# Reading the mutations in a minibinder for a fucolectin-related protein

The target, a fucolectin-related protein from Elysia marginata (possibly one domain of it): MRLMIVTTNLALQLTWGQILENVALKKPALGDSMYSDTSVSQPRYAVDGRTLTDVWHYTCFHSSDYYWIYNPHWWIVDLLRDYTIWEVKITNRNIFPERLNNFTVDIFTGSQDPRTLPNWPNNYGTICHHQPTEDGPLASSETRTLPCASATFGRYVRVVKYGYTSLVMCEVGGCWLVASDR

The starting design, a 92-residue minibinder: GKEVLKVIKDAIEDTKDPDLKKLLKKLKKLMEKIVNNPNPSVDDYEKVDKVAKKIKKKFGDIKEVFKVLEIVEHFFEKNVDNPGFAEFIKKQ

The two are predicted to dock like this:
Amino acid sequence: MRLMIVTTNLALQLTWGQILENVALKKPALGDSMYSDTSVSQPRYAVDGRTLTDVWHYTCFHSSDYYWIYNPHWWIVDLLRDYTIWEVKITNRNIFPERLNNFTVDIFTGSQDPRTLPNWPNNYGTICHHQPTEDGPLASSETRTLPCASATFGRYVRVVKYGYTSLVMCEVGGCWLVASDR
Amino acid sequence: GKEVLKVIKDAIEDTKDPDLKKLLKKLKKLMEKIVNNPNPSVDDYEKVDKVAKKIKKKFGDIKEVFKVLEIVEHFFEKNVDNPGFAEFIKKQ
Repeated sequence: MRLMIVTTNLALQLTWGQILENVALKKPALGDSMYSDTSVSQPRYAVDGRTLTDVWHYTCFHSSDYYWIYNPHWWIVDLLRDYTIWEVKITNRNIFPERLNNFTVDIFTGSQDPRTLPNWPNNYGTICHHQPTEDGPLASSETRTLPCASATFGRYVRVVKYGYTSLVMCEVGGCWLVASDR
Repeated sequence: GKEVLKVIKDAIEDTKDPDLKKLLKKLKKLMEKIVNNPNPSVDDYEKVDKVAKKIKKKFGDIKEVFKVLEIVEHFFEKNVDNPGFAEFIKKQ
């Protein structure tokens, strides 16, 4: 019973009413670029609720190639109002999974489009999560839950990667606490 | 190393468009020089980049081309610390 209490603490929370809702689902999204001028790589595919991980199934955002300059690749979703975000879930592509590394998830509050802020996209919102190179990439087709360092209030969720290769994400969820059945 | 050349070879064999096939053959020859050279020059990388950009601009929405361009990018990512590539990046 003692060990069961520890192992069921998350289950007790779920049973007793903590519900995380993905508020990014089908929200307006943009990216810095698209790999080609095709319909296969659109930013909205990262928030369409489909977690298939082959880009050719029209389920992934894929930024442009050949960034031989060490530049940011970014993707951003407008949640349409402020939420307190507890975690972000990201689903990686099936091939070239090492590309999804050295990235930051940050959050911007207020109604101003963050793309109009000074130094975009090299500025920072409130950092939810940072995945440095030494922590390694997400694995092939992995959906990883990235807890925010602290519950983060904001309207815009951005993923920013610096590097020479594309930012590819097949799903991004922004999760906030909807209900506590306390 | 050899996987990038195989992907290009397969794309050449699968391609019906004669202009694309010609560009892919040129890309393959240029990539062979890089794969077989432990110390490729800036010029070697510039030649690949020029051909790859031309292929992408004209044929970039073809699945086999997308695949070829991505495998070339992946090869360069694995070799980013190569001195000739580092110099090529600085010139960009």

The site consists mostly of target loops, which present aromatic residues (Tyr35, Trp56, His62, Tyr67, Trp68, Phe96, Tyr164) alongside the charged Asp65 and Arg93. A target helix adds Glu98 and Arg99. The binder faces them mainly with its fourth helix, helped by the third and fifth.

All structures and binding effects here are model predictions, not experimental findings. Each candidate is made from the best design so far and compared with it. Mutated residues always belong to the binder, and the partners they touch belong to the target.

## 1. E73H and F85M

Binder Glu73 packs against Tyr35 and forms a salt bridge with Arg99, but lies near the like-charged Asp65. Binder Phe85 rests on Trp68. What do E73H and F85M do?

Predicted binding is essentially unchanged, and the starting design stays. His73 packs on Asp65 and Trp68, while Met85 keeps the Trp68 contact. Relief from repulsion may offset the lost salt bridge.

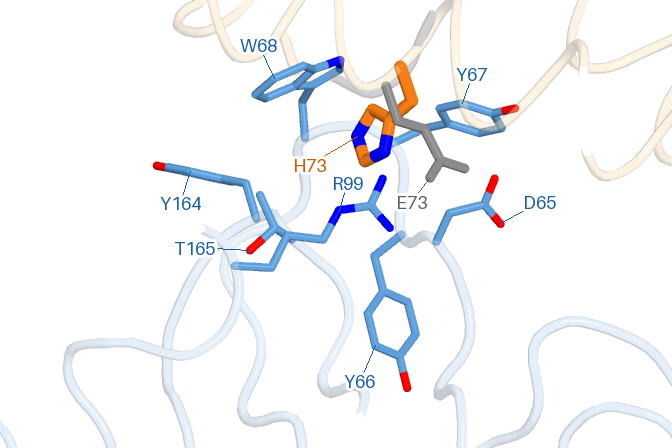
E73H is shown near target Asp65, Trp68 and Arg99, with the old side chain gray, the new one orange and target residues blue. Throughout, dashed lines are the polar contacts of just the one model drawn; a bond that most other predictions lack is treated as absent in the text.

## 2. K63Q and E77H

Binder Lys63 lies against Trp56, and Glu77 touches Thr165 close to the like-charged Glu98. How does removing both charges with K63Q and E77H play out?

The pair is predicted to be strongly deleterious and is dropped. No reliable bound arrangement emerges, so contacts cannot show which mutation is responsible.

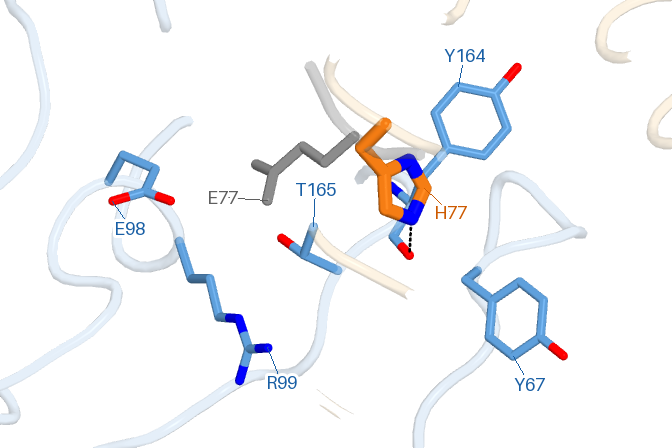
E77H is shown with target Glu98, Arg99, Tyr164 and Thr165.

## 3. E73F and H74M

Next to Glu73, with its bridge to Arg99, binder His74 packs on Phe96 and hydrogen-bonds to Glu98. What follows from the hydrophobic mutations E73F and H74M?

Predicted binding is greatly reduced, and the candidate is discarded. The model cannot place it with confidence. Plausibly, nonpolar side chains leave the charged Glu98 and Arg99 poorly partnered.

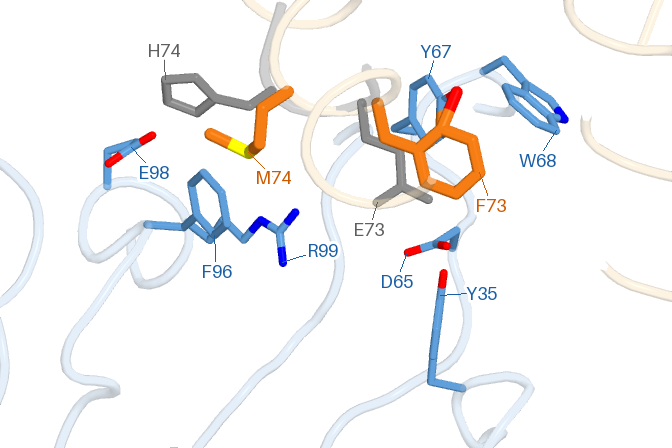
E73F and H74M are shown among target Tyr35, Asp65, Phe96, Glu98 and Arg99.

## 4. E70K and E73N

Binder Glu70 bridges to Arg93 and Arg99, hydrogen-bonds to His62 and packs on Phe96. Glu73 also pairs with Arg99. What is the effect of E70K with E73N?

The predicted effect is strongly negative, so neither is kept. The binding mode becomes uncertain. Lysine would bring positive charge toward the arginines, a likely liability, although E73N may contribute.

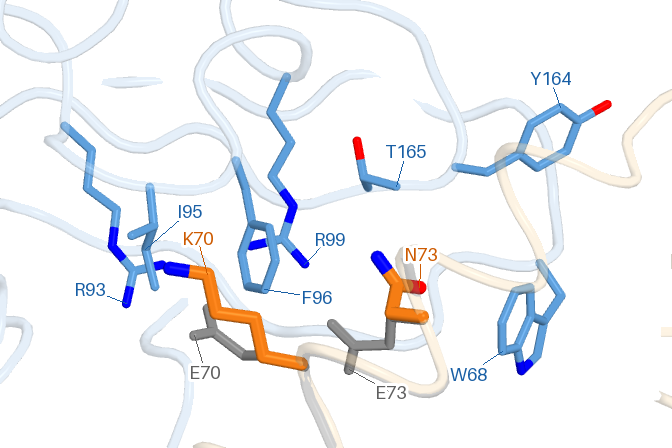
E70K and E73N are overlaid on the earlier design's pose, near target Arg93, Phe96 and Arg99.

## 5. K56N and F76W

Binder Lys56 hydrogen-bonds to Ser64 and the Tyr35 backbone and forms a salt bridge with Asp65. Phe76 packs on Trp68. How do K56N and F76W fare?

Together they are predicted to be highly deleterious and are set aside. No dependable complex results. Asparagine lacks lysine's reach and charge, though the bulkier tryptophan could also interfere.

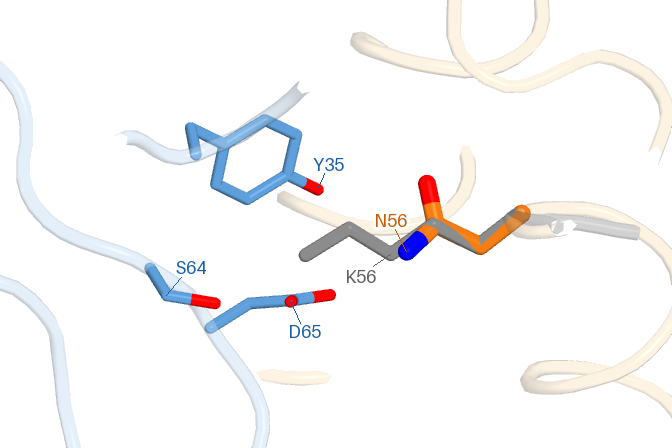
K56N is overlaid on the earlier design's pose, beside target Tyr35, Ser64 and Asp65.

## 6. K56N and L69T

Binder Leu69 only grazes Tyr35, whereas Lys56 bonds to that residue's backbone, Ser64 and Asp65. What happens when K56N is paired with L69T?

Predicted binding is again sharply reduced, and the starting design remains. The placement is unresolved. Suspicion falls on the shared K56N, but it is never tested alone, and threonine can weaken a helix.

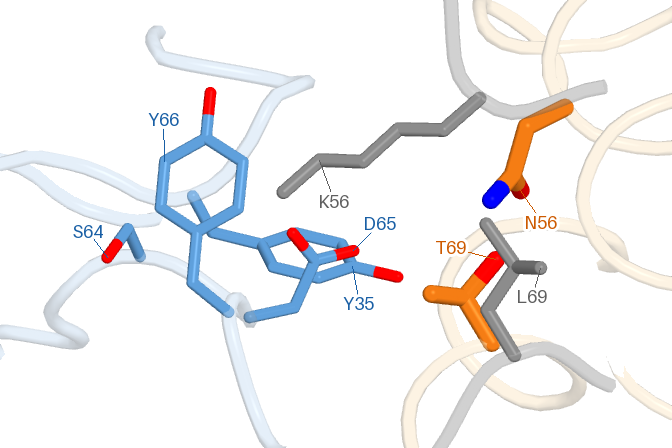
K56N and L69T are shown with target Tyr35, Ser64, Asp65 and Tyr66.

## 7. E70D and F88I

Binder Glu70 reaches His62, Arg93 and Arg99, and Phe88 sits against Trp68. E70D preserves charge and F88I preserves hydrophobicity. What is the result?

The predicted effect is severely negative, and both are rejected. The model finds no convincing fit. Aspartate may be too short to reach these partners, or isoleucine may cover Trp68 poorly.

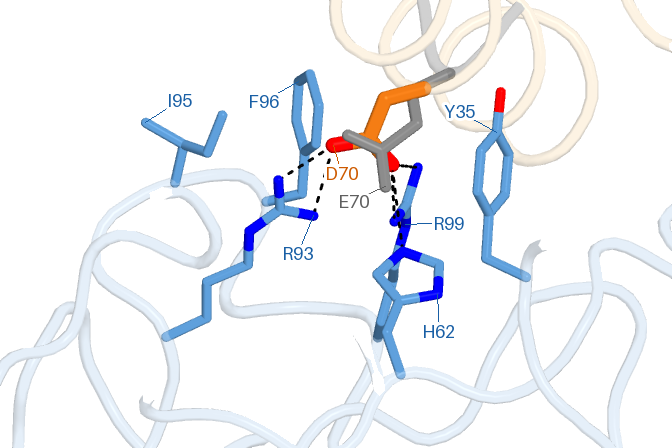
E70D is shown with target His62, Arg93, Phe96 and Arg99.

## 8. F66W and E73Q

Binder Phe66 nestles among Tyr35, Trp56 and His62, while Glu73 sits between Arg99 and Asp65. What do F66W and E73Q bring?

Predicted binding is improved, making this the best design so far. Trp66 keeps the aromatic partners and adds Ser36, Val40 and Val55. Gln73 loses the Arg99 bridge but packs on Asp65 without repulsion and hydrogen-bonds to Ser166. Fuller packing and charge relief could both help.

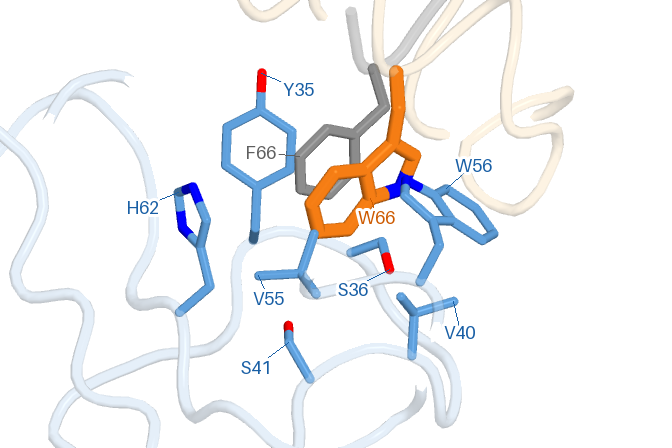
F66W is shown among target Tyr35, Ser36, Val40, Val55, Trp56 and His62.

## 9. W66F and E77D

Binder Trp66 occupies the pocket by Tyr35 and Trp56. Glu77, still near Glu98 and Thr165, now bridges to Arg99. How do W66F and E77D affect the design?

They are predicted to be strongly deleterious, so Trp66 and Glu77 stay. The candidate has no trustworthy docked position. Since the starting design accommodates Phe66, the shorter acid is suspect, perhaps failing to reach Arg99.

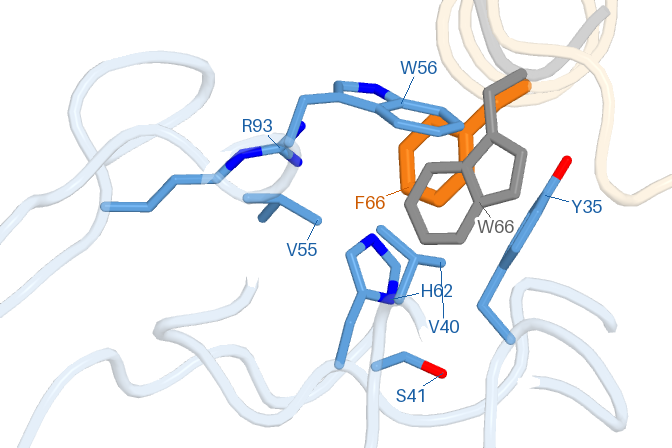
W66F is shown with target Tyr35, Val40, Val55, Trp56 and His62.

## 10. A52K and I71Y

In the best design so far, neither Ala52 nor Ile71 touches the target consistently. What comes of A52K and I71Y?

The predicted effect is positive, and both are carried forward. Lys52 forms a salt bridge with Asp65, and Tyr71 packs on Phe96. Elsewhere, binder Ile89 gains Tyr67 and Trp66 loses Ser36. Either longer side chain could account for the gain.

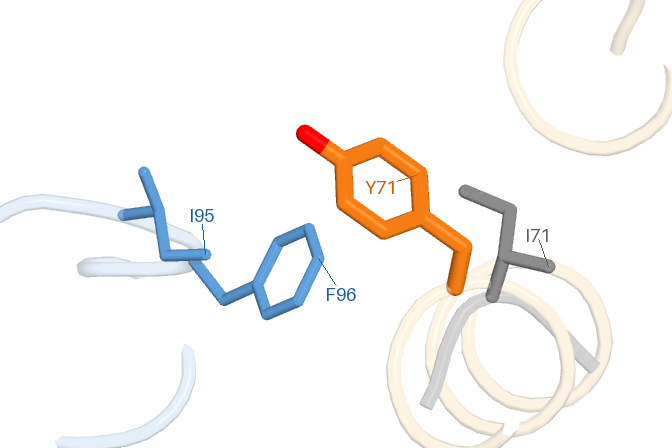
I71Y is shown beside target Ile95 and Phe96.

## 11. K63R and E70S

Binder Lys63 packs on Trp56, and Glu70 engages Tyr35, His62, Phe96, Arg93 and Arg99. Where do K63R and E70S lead?

Predicted binding is drastically reduced, and neither is retained. No firm binding geometry is found. Serine lacks the length and charge to bridge the arginines, making it the likelier cause.

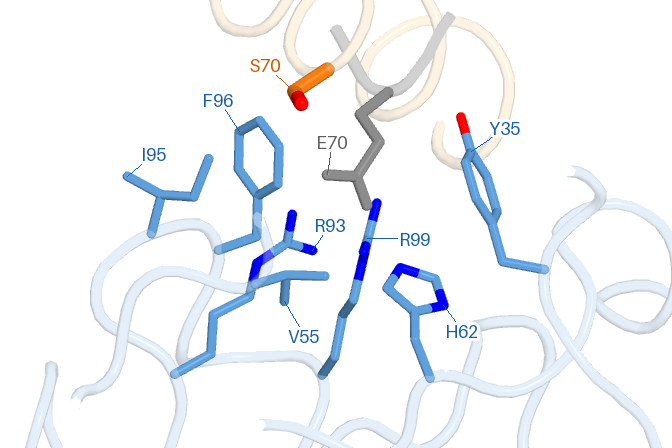
E70S is shown with target Tyr35, His62, Arg93, Phe96 and Arg99.

## 12. L69Q and E70R

Binder Leu69 brushes Tyr35, beside Glu70 and its salt bridges to Arg93 and Arg99. How does the design respond to L69Q and E70R?

This pair is predicted to be highly deleterious and is not adopted. Its position on the target is uncertain. Repulsion between arginines is plausible, and every replacement of Glu70 tried fits a need for a long acid, though each has a companion mutation.

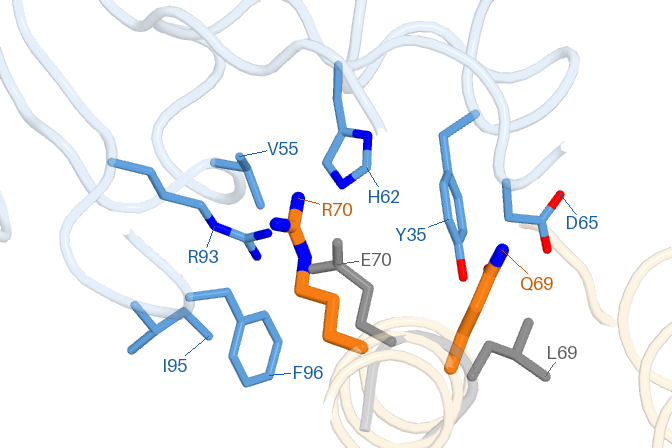
E70R and L69Q are overlaid on the earlier design's pose, near target Tyr35, His62, Arg93 and Phe96.

## 13. K56Y and F76L

Binder Lys56 holds Tyr35 and Asp65, and Phe76 now packs on Tyr67. What do K56Y and F76L change?

Predicted binding is reduced, and the best design so far stands. The binder shifts, with Tyr56 on target Tyr66 and Leu76 on Trp68, while binder Gln73 loses its Ser166 hydrogen bond. The new packing apparently does not repay the lost polar contacts.

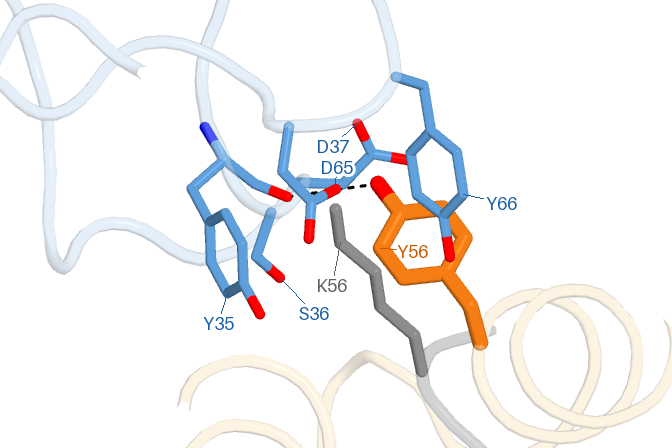
K56Y is shown with target Tyr35, Asp65 and Tyr66.

## 14. K56M and E77Y

Binder Lys56 pairs with Asp65. Glu77 pairs with Arg99, packs on Tyr164 and Thr165, and shares a backbone hydrogen bond with Tyr164. What is the outcome of K56M and E77Y?

The predicted effect is strongly negative, and both are discarded. The model settles on no clear complex. Each mutation removes a salt-bridging charge, which may explain the loss.

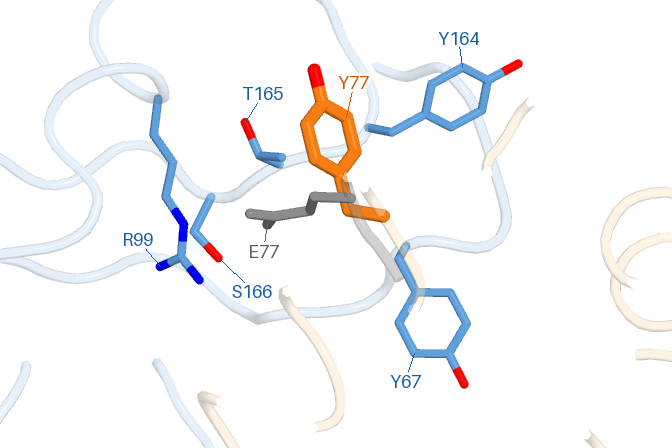
E77Y is shown with target Arg99, Tyr164 and Thr165.

## 15. D49R and F85M

Binder Asp49 has no stable target contact, and Phe85 now only skims Tyr67 and Tyr164. How do D49R and F85M perform?

They are predicted to be strongly beneficial, and both are kept. The binder shifts and Met85 packs on Trp68. Binder Lys63 gains a hydrogen bond to the Trp56 backbone, and Trp66 gains a backbone hydrogen bond with Tyr35. Lys52 releases Asp65, and Lys56 leaves Tyr35.

Flexible methionine may ease this repositioning, but the first candidate also carries F85M and is predicted to be neutral. Arg49 makes no lasting contact, so contacts do not explain any part it plays.

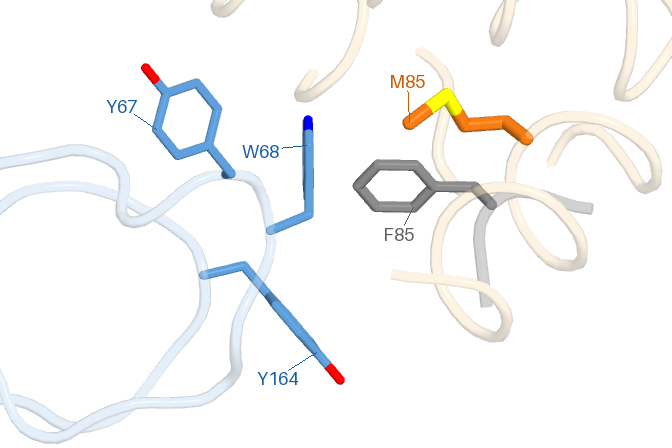
F85M is shown with target Tyr67, Trp68 and Tyr164.

## What this target wants from a binder

The last candidate is the overall best, carrying D49R, A52K, F66W, I71Y, E73Q and F85M. Its interface is modelled with confidence, and its predicted binding is greatly improved over the start.

The final sequence: GKEVLKVIKDAIEDTKDPDLKKLLKKLKKLMEKIVNNPNPSVDDYEKVRKVKKKIKKKFGDIKEVWKVLEYVQHFFEKNVDNPGMAEFIKKQ

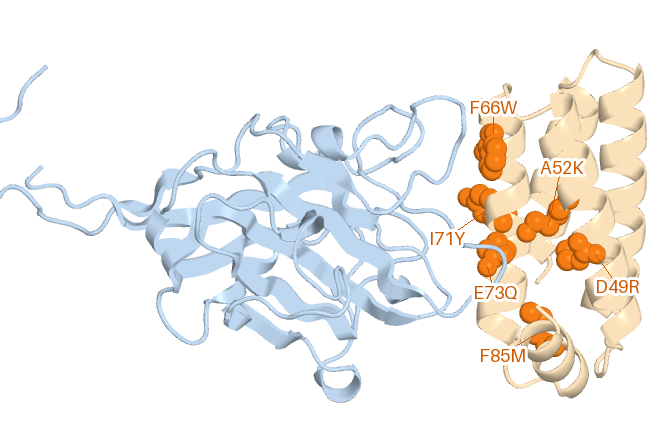
The final complex shows the target in pale blue, the binder in pale orange and side chains that differ from the start as orange spheres.

Because the mutations come in pairs, preferences at single positions are inferences. The predictions favor a long acid at binder position 70, meeting target His62, Arg93 and Arg99, and another at 77, also reaching Arg99. They favor lysine at 56, which ends up against Tyr67, and at 63, against Trp56. Position 73, beside Asp65, suits an uncharged polar residue such as glutamine, and His74 supplies a hydrogen bond to Glu98.

The favored packing puts a large aromatic at binder position 66, between target Tyr35 and Trp56, and tyrosine at 71, against Ile95 and Phe96. Binder Phe76, Met85, Phe88 and Ile89 form a hydrophobic cover over target Trp68.

The predictions argue against shortening or replacing either glutamate, placing positive charge at 70, giving up Lys56, or making 73 and 74 both hydrophobic.